Interviewer: The target is aspartate 1-decarboxylase from an unclassified Actinomycetota bacterium: MFINVLKCKIHRATVTDAQIHYQGSITIDRELMDRAGLLPFEKVMVVSLDSGERLETYVIEGRRGSGEICLNGAAARKILKGDKVIIIAFVAIDAREYRTFKPVIVHLDPNNKIIEEDAGEPDDQC

The starting antibody Fv is: VH: EVQLVESGGGLVQPGGSLRLSCAASGFTLKKFFMSWVRQAPGKGLEWVASISESSGYIDYADSVKGRFTISADTSKNTAYLQMNSLRAEDTAVYYCARIQVEYWVFYLWGQGTLVTVSS VL: DIQMTQSPSSLSASVGDRVTITCRASQDRGSDLAWYQQKPGKAPKLLIYSASSLRSGVPSRFSGSGSGTDFTLTISSLQPEDFATYYCQQDKGATWTFGQGTKVEIK

In silico complex, binder last:
């Protein structure tokens, strides 16, 4: 039996641009993609912490180290430059792998630089 | 155990300088986003400055930009707040705090150090 | 900047009373809102994050609710140790802003 689980989450990314006249996608700094384990054209859900808007799109590669998070196409009407977003990918795994599977969570500062430790303490764990 | 201890407060004249220290124990300061928050006597809380050594992030409240400098010495597990050109309105208890970055909240606080700016 | 306005600024209550404190943000915050308790001479303590999630160790008589711009902290049955000042807090862009505080006093 296959189950859908959280693969990765890029938490509190700052949207750096929104380009309404392009094909629907999200451009993500390749450094962030590599840390999260995201591949080009992978499906993601994007959730705005500012408005609660959510959408699905696919990832395209941005320049490594740029801090770029750009919403392209119709997504740019719902999620604006300066918004804080959560970028989420799910994966189907064999349920027998569940016990060894661990999602990747990436925390960012306001400049979309990786904070090397998540801030989780024992009493705040999900 | 896990704690933050501020020191370096005291009485200073307007225009003077002080350096506050925030010693962390029970955890590695470099791994956390750290902040200073102040509270004037009988008043509410005001964020002052933040630092993340791991990401290289530093920011300040507008009220202190250009006068205060936040820093950390990871070898001493200590954060600092250098306060220059002090004014009467800087009189407050200064707390250092550790941020929980998933929810961006002040999770762990020190007990504070009093800074009094008076002639 | 996002402004946070608490109501009331103070209240008097008896042990066992239900206490409600409100916080209004000048912009939509979704559920991104925290509550702190501060006793005289002590540092603040986090009570609630994400509008309604209790920090581990916080008694269940505390609850948070609301989303968008209007948020509420409720103490269902006030205890002697709950007489304190309560602050709401938001964090847009890592630029933290607190409400002005609500002092809860013994009647």
């Amino acid at each position: 039996m296959f189950i859908n689980v959280l693969k990765c989450k890029i938490h509190r990314a700052t949207v750096t641009d929104a380009q309404i006249h392009y094909q629907g996608s999200i451009t993500i700094d390749r450094e962030l993609m590599d840390r999260a384990g995201l591949l080009p054209f992978e499906k993601v859900m994007v959730v705005s912490l500012d408005s609660g808007e959510r959408l699905e799109t696919y990832v395209i590669e941005g320049r490594r180290g740029s801090g770029e998070i750009c919403l392209n196409g119709a997504a740019a009407r719902k999620i604006l430059k300066g918004d804080k977003v959560i970028i989420i990918a799910f994966v189907a795994i064999d349920a027998r792998e569940y016990r060894t599977f661990k999602p990747v969570i990436v925390h960012l500062d306001p400049n979309n630089k990786i904070i090397e430790e998540d801030a989780g303490e024992p009493d705040d764990q999900c | 155990e896990v704690q933050l201890v501020e020191s370096g407060g005291g009485l200073v004249q307007p225009g003077g300088s002080l350096r506050l220290s925030c010693a962390a124990s029970g955890f590695t300061l470099k791994k956390f986003f750290m902040s200073w928050v102040r509270q004037a006597p009988g008043k509410g809380l005001e964020w002052v400055a933040s630092i993340s050594e791991s990401s290289g992030y530093i920011d300040y409240a507008d009220s202190v930009k250009g006068r205060f400098t936040i820093s950390a010495d990871t070898s001493k597990n200590t954060a600092y707040l250098q306060m220059n050109s002090l004014r009467a309105e800087d009189t407050a208890v200064y707390y250092c705090a550790r941020i929980q970055v998933e929810y961006w909240v002040f999770y762990l606080w020190g007990q504070g150090t009093l800074v009094t700016v008076s002639s | 900047d996002i402004q946070m306005t608490q109501s009331p600024s103070s209240l008097s209550a008896s042990v066992g009373d239900r206490v409600t404190i409100t916080c209004r943000a000048s912009q939509d915050r979704g559920s991104d809102l925290a509550w702190y308790q501060q006793k005289p001479g002590k540092a603040p303590k986090l009570l609630i994050y994400s509008a309604s999630s209790l920090r581990s160790g916080v008694p269940s008589r505390f609850s948070g609710s609301g989303s968008g711009t209007d948020f509420t902290l409720t103490i269902s049955s006030l205890q002697p140790e709950d007489f304190a000042t309560y602050y709401c807090q938001q964090d847009k862009g890592a630029t933290w802003t607190f409400g002005q505080g609500t002092k809860v006093e013994i009647k």

Where do they meet?

Designer: The heavy chain covers the target stretch from His107 to Asp124 and reaches Lys9 and His11, while light-chain acidic residues pair with target Arg12. Numbering runs sequentially along each chain, and residues without a chain label are the target's. All structures and binding effects here are computed predictions, not measurements. The best design so far serves as the template for the next.

Interviewer: What about heavy-chain tyrosine 57 to histidine, with light-chain glycine 30 to leucine and aspartate 32 to glutamate?

Designer: The tyrosine lies against target Asp109, Pro110 and Asn111, the glycine grazes Leu49 and Asp50, and the aspartate pairs with Arg12. This design ranks worse. The light-chain contacts persist, but histidine reaches only Pro110. Its smaller ring may cover that loop less well, though the mutations aren't separated.

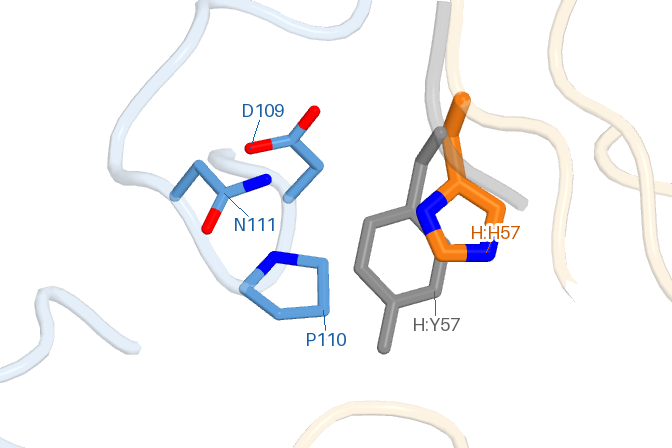
Heavy-chain tyrosine 57 to histidine near target Asp109, Pro110 and Asn111, with the old side chain gray, the new orange and the target blue. These views use one predicted model apiece and draw its polar contacts as dashes; the description keeps to bonds found in a majority of the models.

Interviewer: And heavy-chain serine 52 to asparagine?

Designer: That CDR-H2 serine only brushes target Ile115. The ranking is essentially unchanged, so the template stays. Asparagine packs against Ile115 and heavy-chain Phe33 gains Pro110, apparently to little effect.

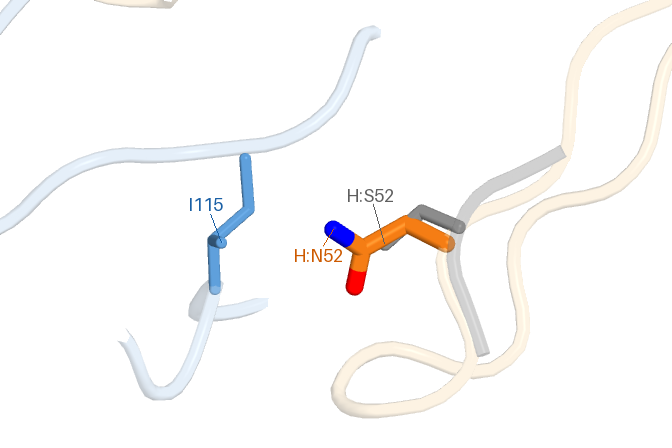
Heavy-chain serine 52 to asparagine beside target Ile115.

Interviewer: Suppose that mutation joins heavy-chain glutamine 100 to histidine and light-chain aspartate 91 to glutamate.

Designer: The glutamine skims target Ala119 and Gly120, and the aspartate forms a salt bridge with Arg12. The trio ranks better and becomes the template. Asparagine again meets Ile115, histidine finds no steady partner, and glutamate keeps the bridge, while light-chain Asp32 loses its own. These contacts don't clearly explain the gain.

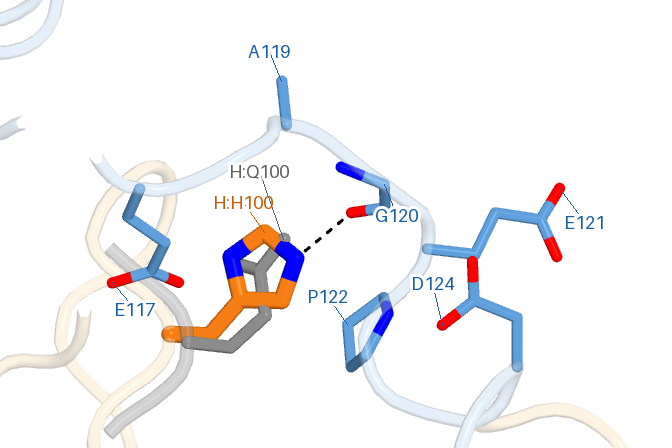
Heavy-chain glutamine 100 to histidine near target Glu117, Ala119, Gly120 and Glu121.

Interviewer: How does heavy-chain serine 55 to glycine fare?

Designer: The serine hydrogen-bonds to target Asp109 and rests against Lys113. With glycine, the design is predicted to bind more tightly, and it is the new template. Glycine makes only faint contact, but the pose shifts: heavy-chain Asn52 now bonds to Asp109, and heavy-chain Leu29 and Lys30 engage Asp118. Removing the side chain probably lets the loop settle differently.

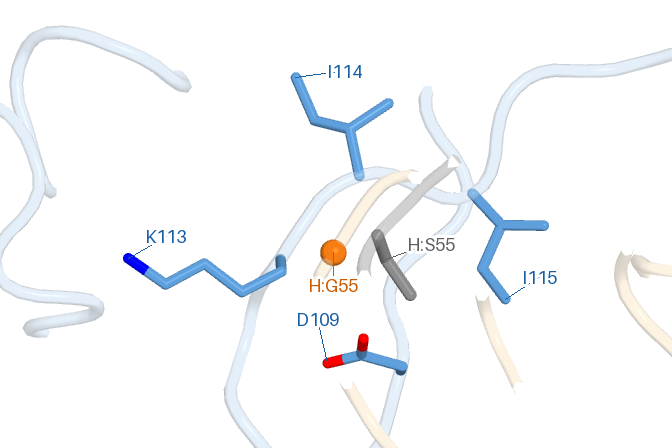
Heavy-chain serine 55 to glycine near target Asp109, Lys113, Ile114 and Ile115.

Interviewer: Take heavy-chain threonine 28 to tyrosine and leucine 29 to phenylalanine, plus light-chain glycine 93 to proline.

Designer: The leucine packs against target Asp118, the threonine just reaches it, and the glycine has no lasting contact. This ranks far lower, with no reliable pose. The rings could crowd CDR-H1, or proline could distort CDR-L3.

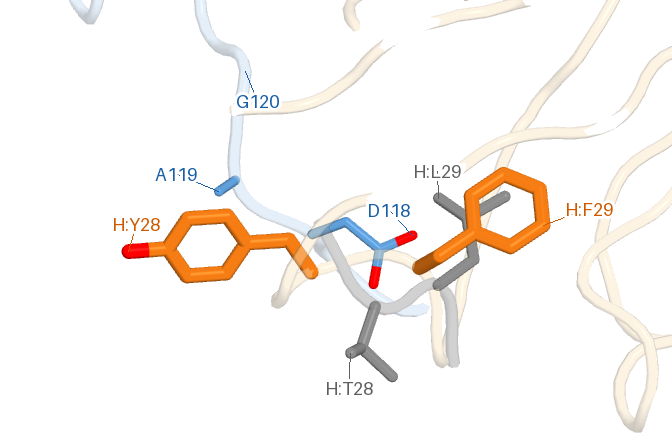
Heavy-chain threonine 28 to tyrosine and leucine 29 to phenylalanine, overlaid on the template's pose near target Asp118, Ala119 and Gly120.

Interviewer: What happens with heavy-chain phenylalanine 33 to glycine?

Designer: That CDR-H1 ring sits on target Ile115. Predicted binding is much weaker, and the complex can't be placed confidently. Glycine likely strips away a central hydrophobic contact and may also loosen the loop.

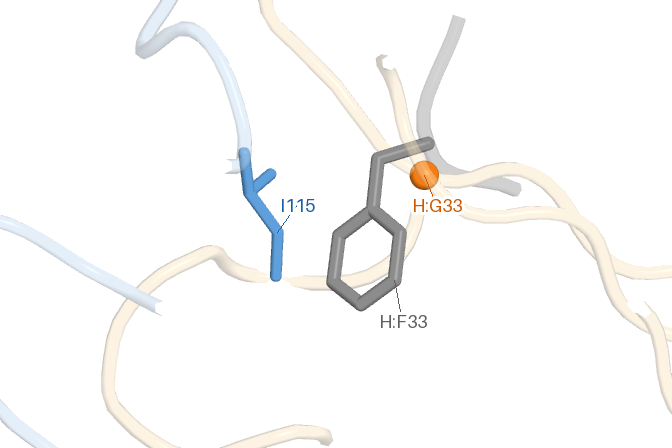
Heavy-chain phenylalanine 33 to glycine, overlaid on the template's pose beside target Ile115.

Interviewer: And heavy-chain tyrosine 107 to threonine?

Designer: This CDR-H3 tyrosine leans on target Glu121. The design ranks lower. Threonine hardly reaches Asp124, and the pose moves, making some new contacts but losing those of heavy-chain Leu29 and Lys30 with Asp118. A short side chain may fail to brace the target's tail.

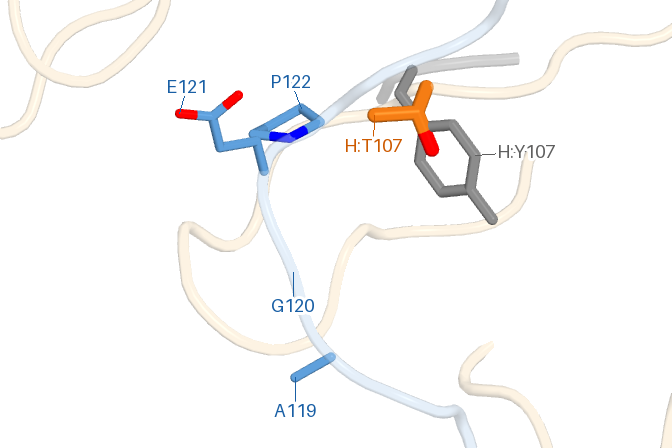
Heavy-chain tyrosine 107 to threonine near target Ala119, Gly120, Glu121 and Pro122.

Interviewer: What about the same tyrosine 107 to phenylalanine?

Designer: Again the starting contact is target Glu121. This one ranks about level with the template, which stays. Phenylalanine lies against Asp124. Together with the threonine result, that suggests the ring matters more than the hydroxyl.

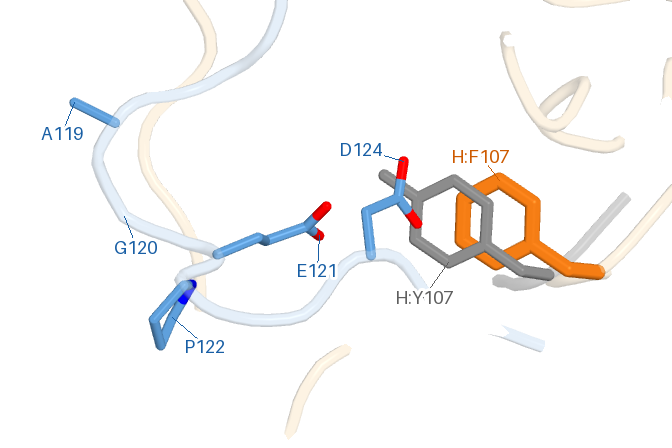
Heavy-chain tyrosine 107 to phenylalanine near target Glu121, Pro122 and Asp124.

Interviewer: Consider heavy-chain serine 54 to tyrosine.

Designer: The serine hydrogen-bonds to the backbone of target Ile114 and Glu116. The design is predicted to bind more weakly. Tyrosine packs against both but loses those bonds, and the shifted pose separates Asp118 from heavy-chain Leu29, Lys30 and Arg98. Exposed backbone seems to suit a small polar partner better.

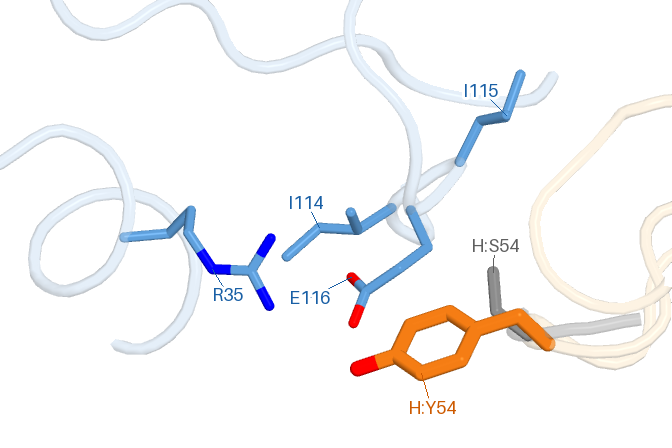
Heavy-chain serine 54 to tyrosine near target Arg35, Ile114, Ile115 and Glu116.

Interviewer: How about heavy-chain asparagine 52 to lysine with glycine 55 to methionine?

Designer: The asparagine bonds to target Asp109 and the Ile114 backbone and touches Ile115; the glycine lightly contacts Asp109, Lys113 and Ile114. The pair ranks far worse, and no dependable pose emerges. Lysine could complement Asp109's charge, but two long side chains may not fit here.

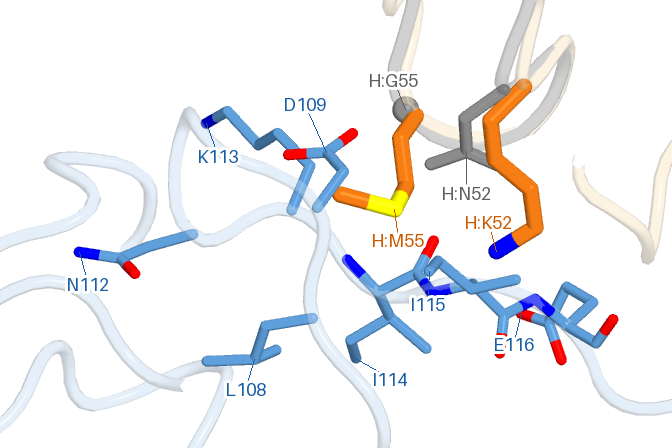
Heavy-chain asparagine 52 to lysine and glycine 55 to methionine, overlaid on the template's pose near target Asp109, Lys113, Ile114 and Ile115.

Interviewer: And heavy-chain serine 54 to glutamate with glycine 55 to arginine?

Designer: The serine holds the target backbone at Ile114 and Glu116, with the glycine close to Lys113. The ranking falls sharply, and the pose is uncertain. Glutamate can't donate serine's hydrogen bonds and may repel Glu116, while arginine may crowd or repel Lys113.

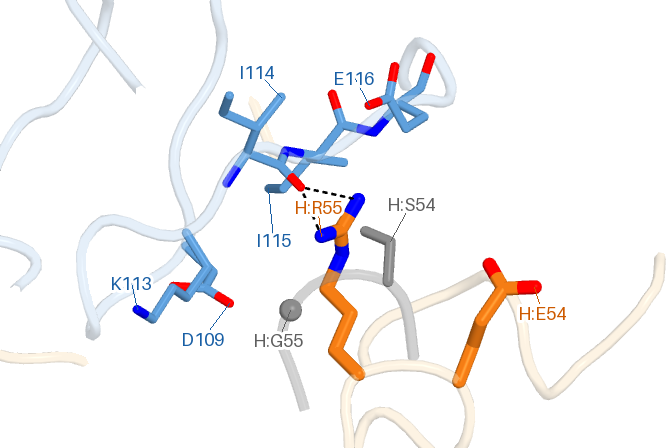
Heavy-chain serine 54 to glutamate and glycine 55 to arginine near target Asp109, Lys113, Ile114 and Glu116.

Interviewer: What if heavy-chain glycine 55 to arginine comes with serine 54 to phenylalanine and tyrosine 57 to phenylalanine?

Designer: The glycine and serine face target Ile114 and its neighbors, and the tyrosine covers Asp109 and Pro110. This also ranks far lower, without a trustworthy pose. Added bulk and lost hydrogen bonds are plausible causes, but no single mutation can be blamed.

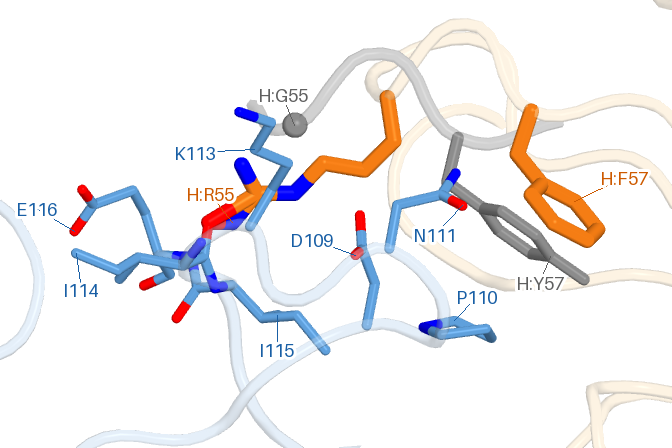
Heavy-chain glycine 55 to arginine and tyrosine 57 to phenylalanine near target Asp109, Pro110, Asn111 and Lys113.

Interviewer: Take heavy-chain glycine 55 to tyrosine, with light-chain serine 56 to tyrosine and glycine 93 to glutamate.

Designer: The heavy-chain glycine skirts target Asp109, Lys113 and Ile114, the serine grazes Cys126, and the light-chain glycine has no stable partner. The design ranks much worse, its placement unresolved. Every large residue at heavy-chain 55 accompanies a steep drop, suggesting tight space, though each arrives with other mutations.

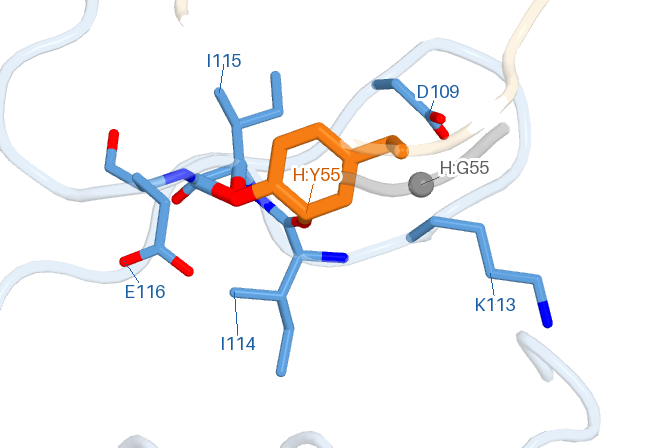
Heavy-chain glycine 55 to tyrosine near target Asp109, Lys113 and Ile114.

Interviewer: And heavy-chain lysine 31 to asparagine with light-chain serine 31 to tyrosine?

Designer: The lysine makes glancing contact with target Glu116 and Asp118, and the serine has no regular partner. This design ranks higher and becomes the template. Asparagine hydrogen-bonds to the Glu116 backbone, heavy-chain Lys30 packs against Asp118, and the tyrosine makes no steady contact. The new bond is a likely contributor, although neither mutation is tested alone.

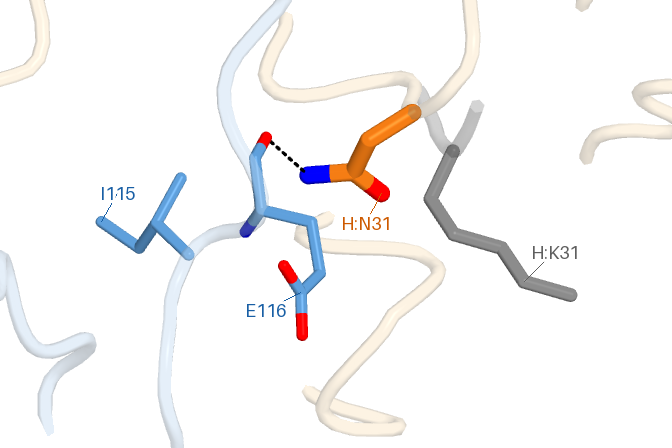
Heavy-chain lysine 31 to asparagine beside target Ile115 and Glu116.

Interviewer: Which design is best overall?

Designer: That one, which ranks far better than the start and has a confidently predicted interface. It carries heavy-chain Asn31, Asn52, Gly55 and His100, plus light-chain Tyr31 and Glu91: VH: EVQLVESGGGLVQPGGSLRLSCAASGFTLKNFFMSWVRQAPGKGLEWVASINESGGYIDYADSVKGRFTISADTSKNTAYLQMNSLRAEDTAVYYCARIHVEYWVFYLWGQGTLVTVSS VL: DIQMTQSPSSLSASVGDRVTITCRASQDRGYDLAWYQQKPGKAPKLLIYSASSLRSGVPSRFSGSGSGTDFTLTISSLQPEDFATYYCQQEKGATWTFGQGTKVEIK

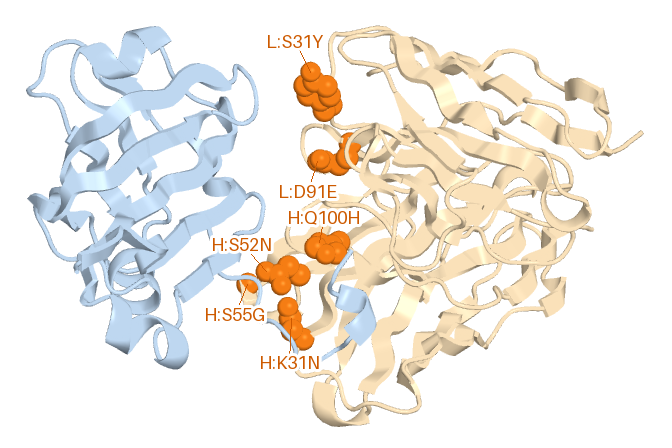
The final complex, with the target pale blue, the binder pale orange and side chains differing from the start as orange spheres.

Interviewer: So what does this target want?

Designer: The predictions favor hydrophobic cover for target Ile115, notably heavy-chain Phe33, and compact polar residues at heavy-chain 31, 52 and 54 that bond to Asp109 and the backbone of Ile114 and Glu116. They favor glycine at heavy-chain 55, an aromatic ring at 107 and, less certainly, tyrosine at 57.

Complementary charges frame the modelled site: heavy-chain Arg98 with target Asp118 and Glu121, heavy-chain Glu102 with Lys9, and light-chain Glu91 with Arg12. The predictions argue against bulk at heavy-chain 54 and probably 55, removing the rings at 33 or 107, and changes that pull CDR-H1 away from target Asp118.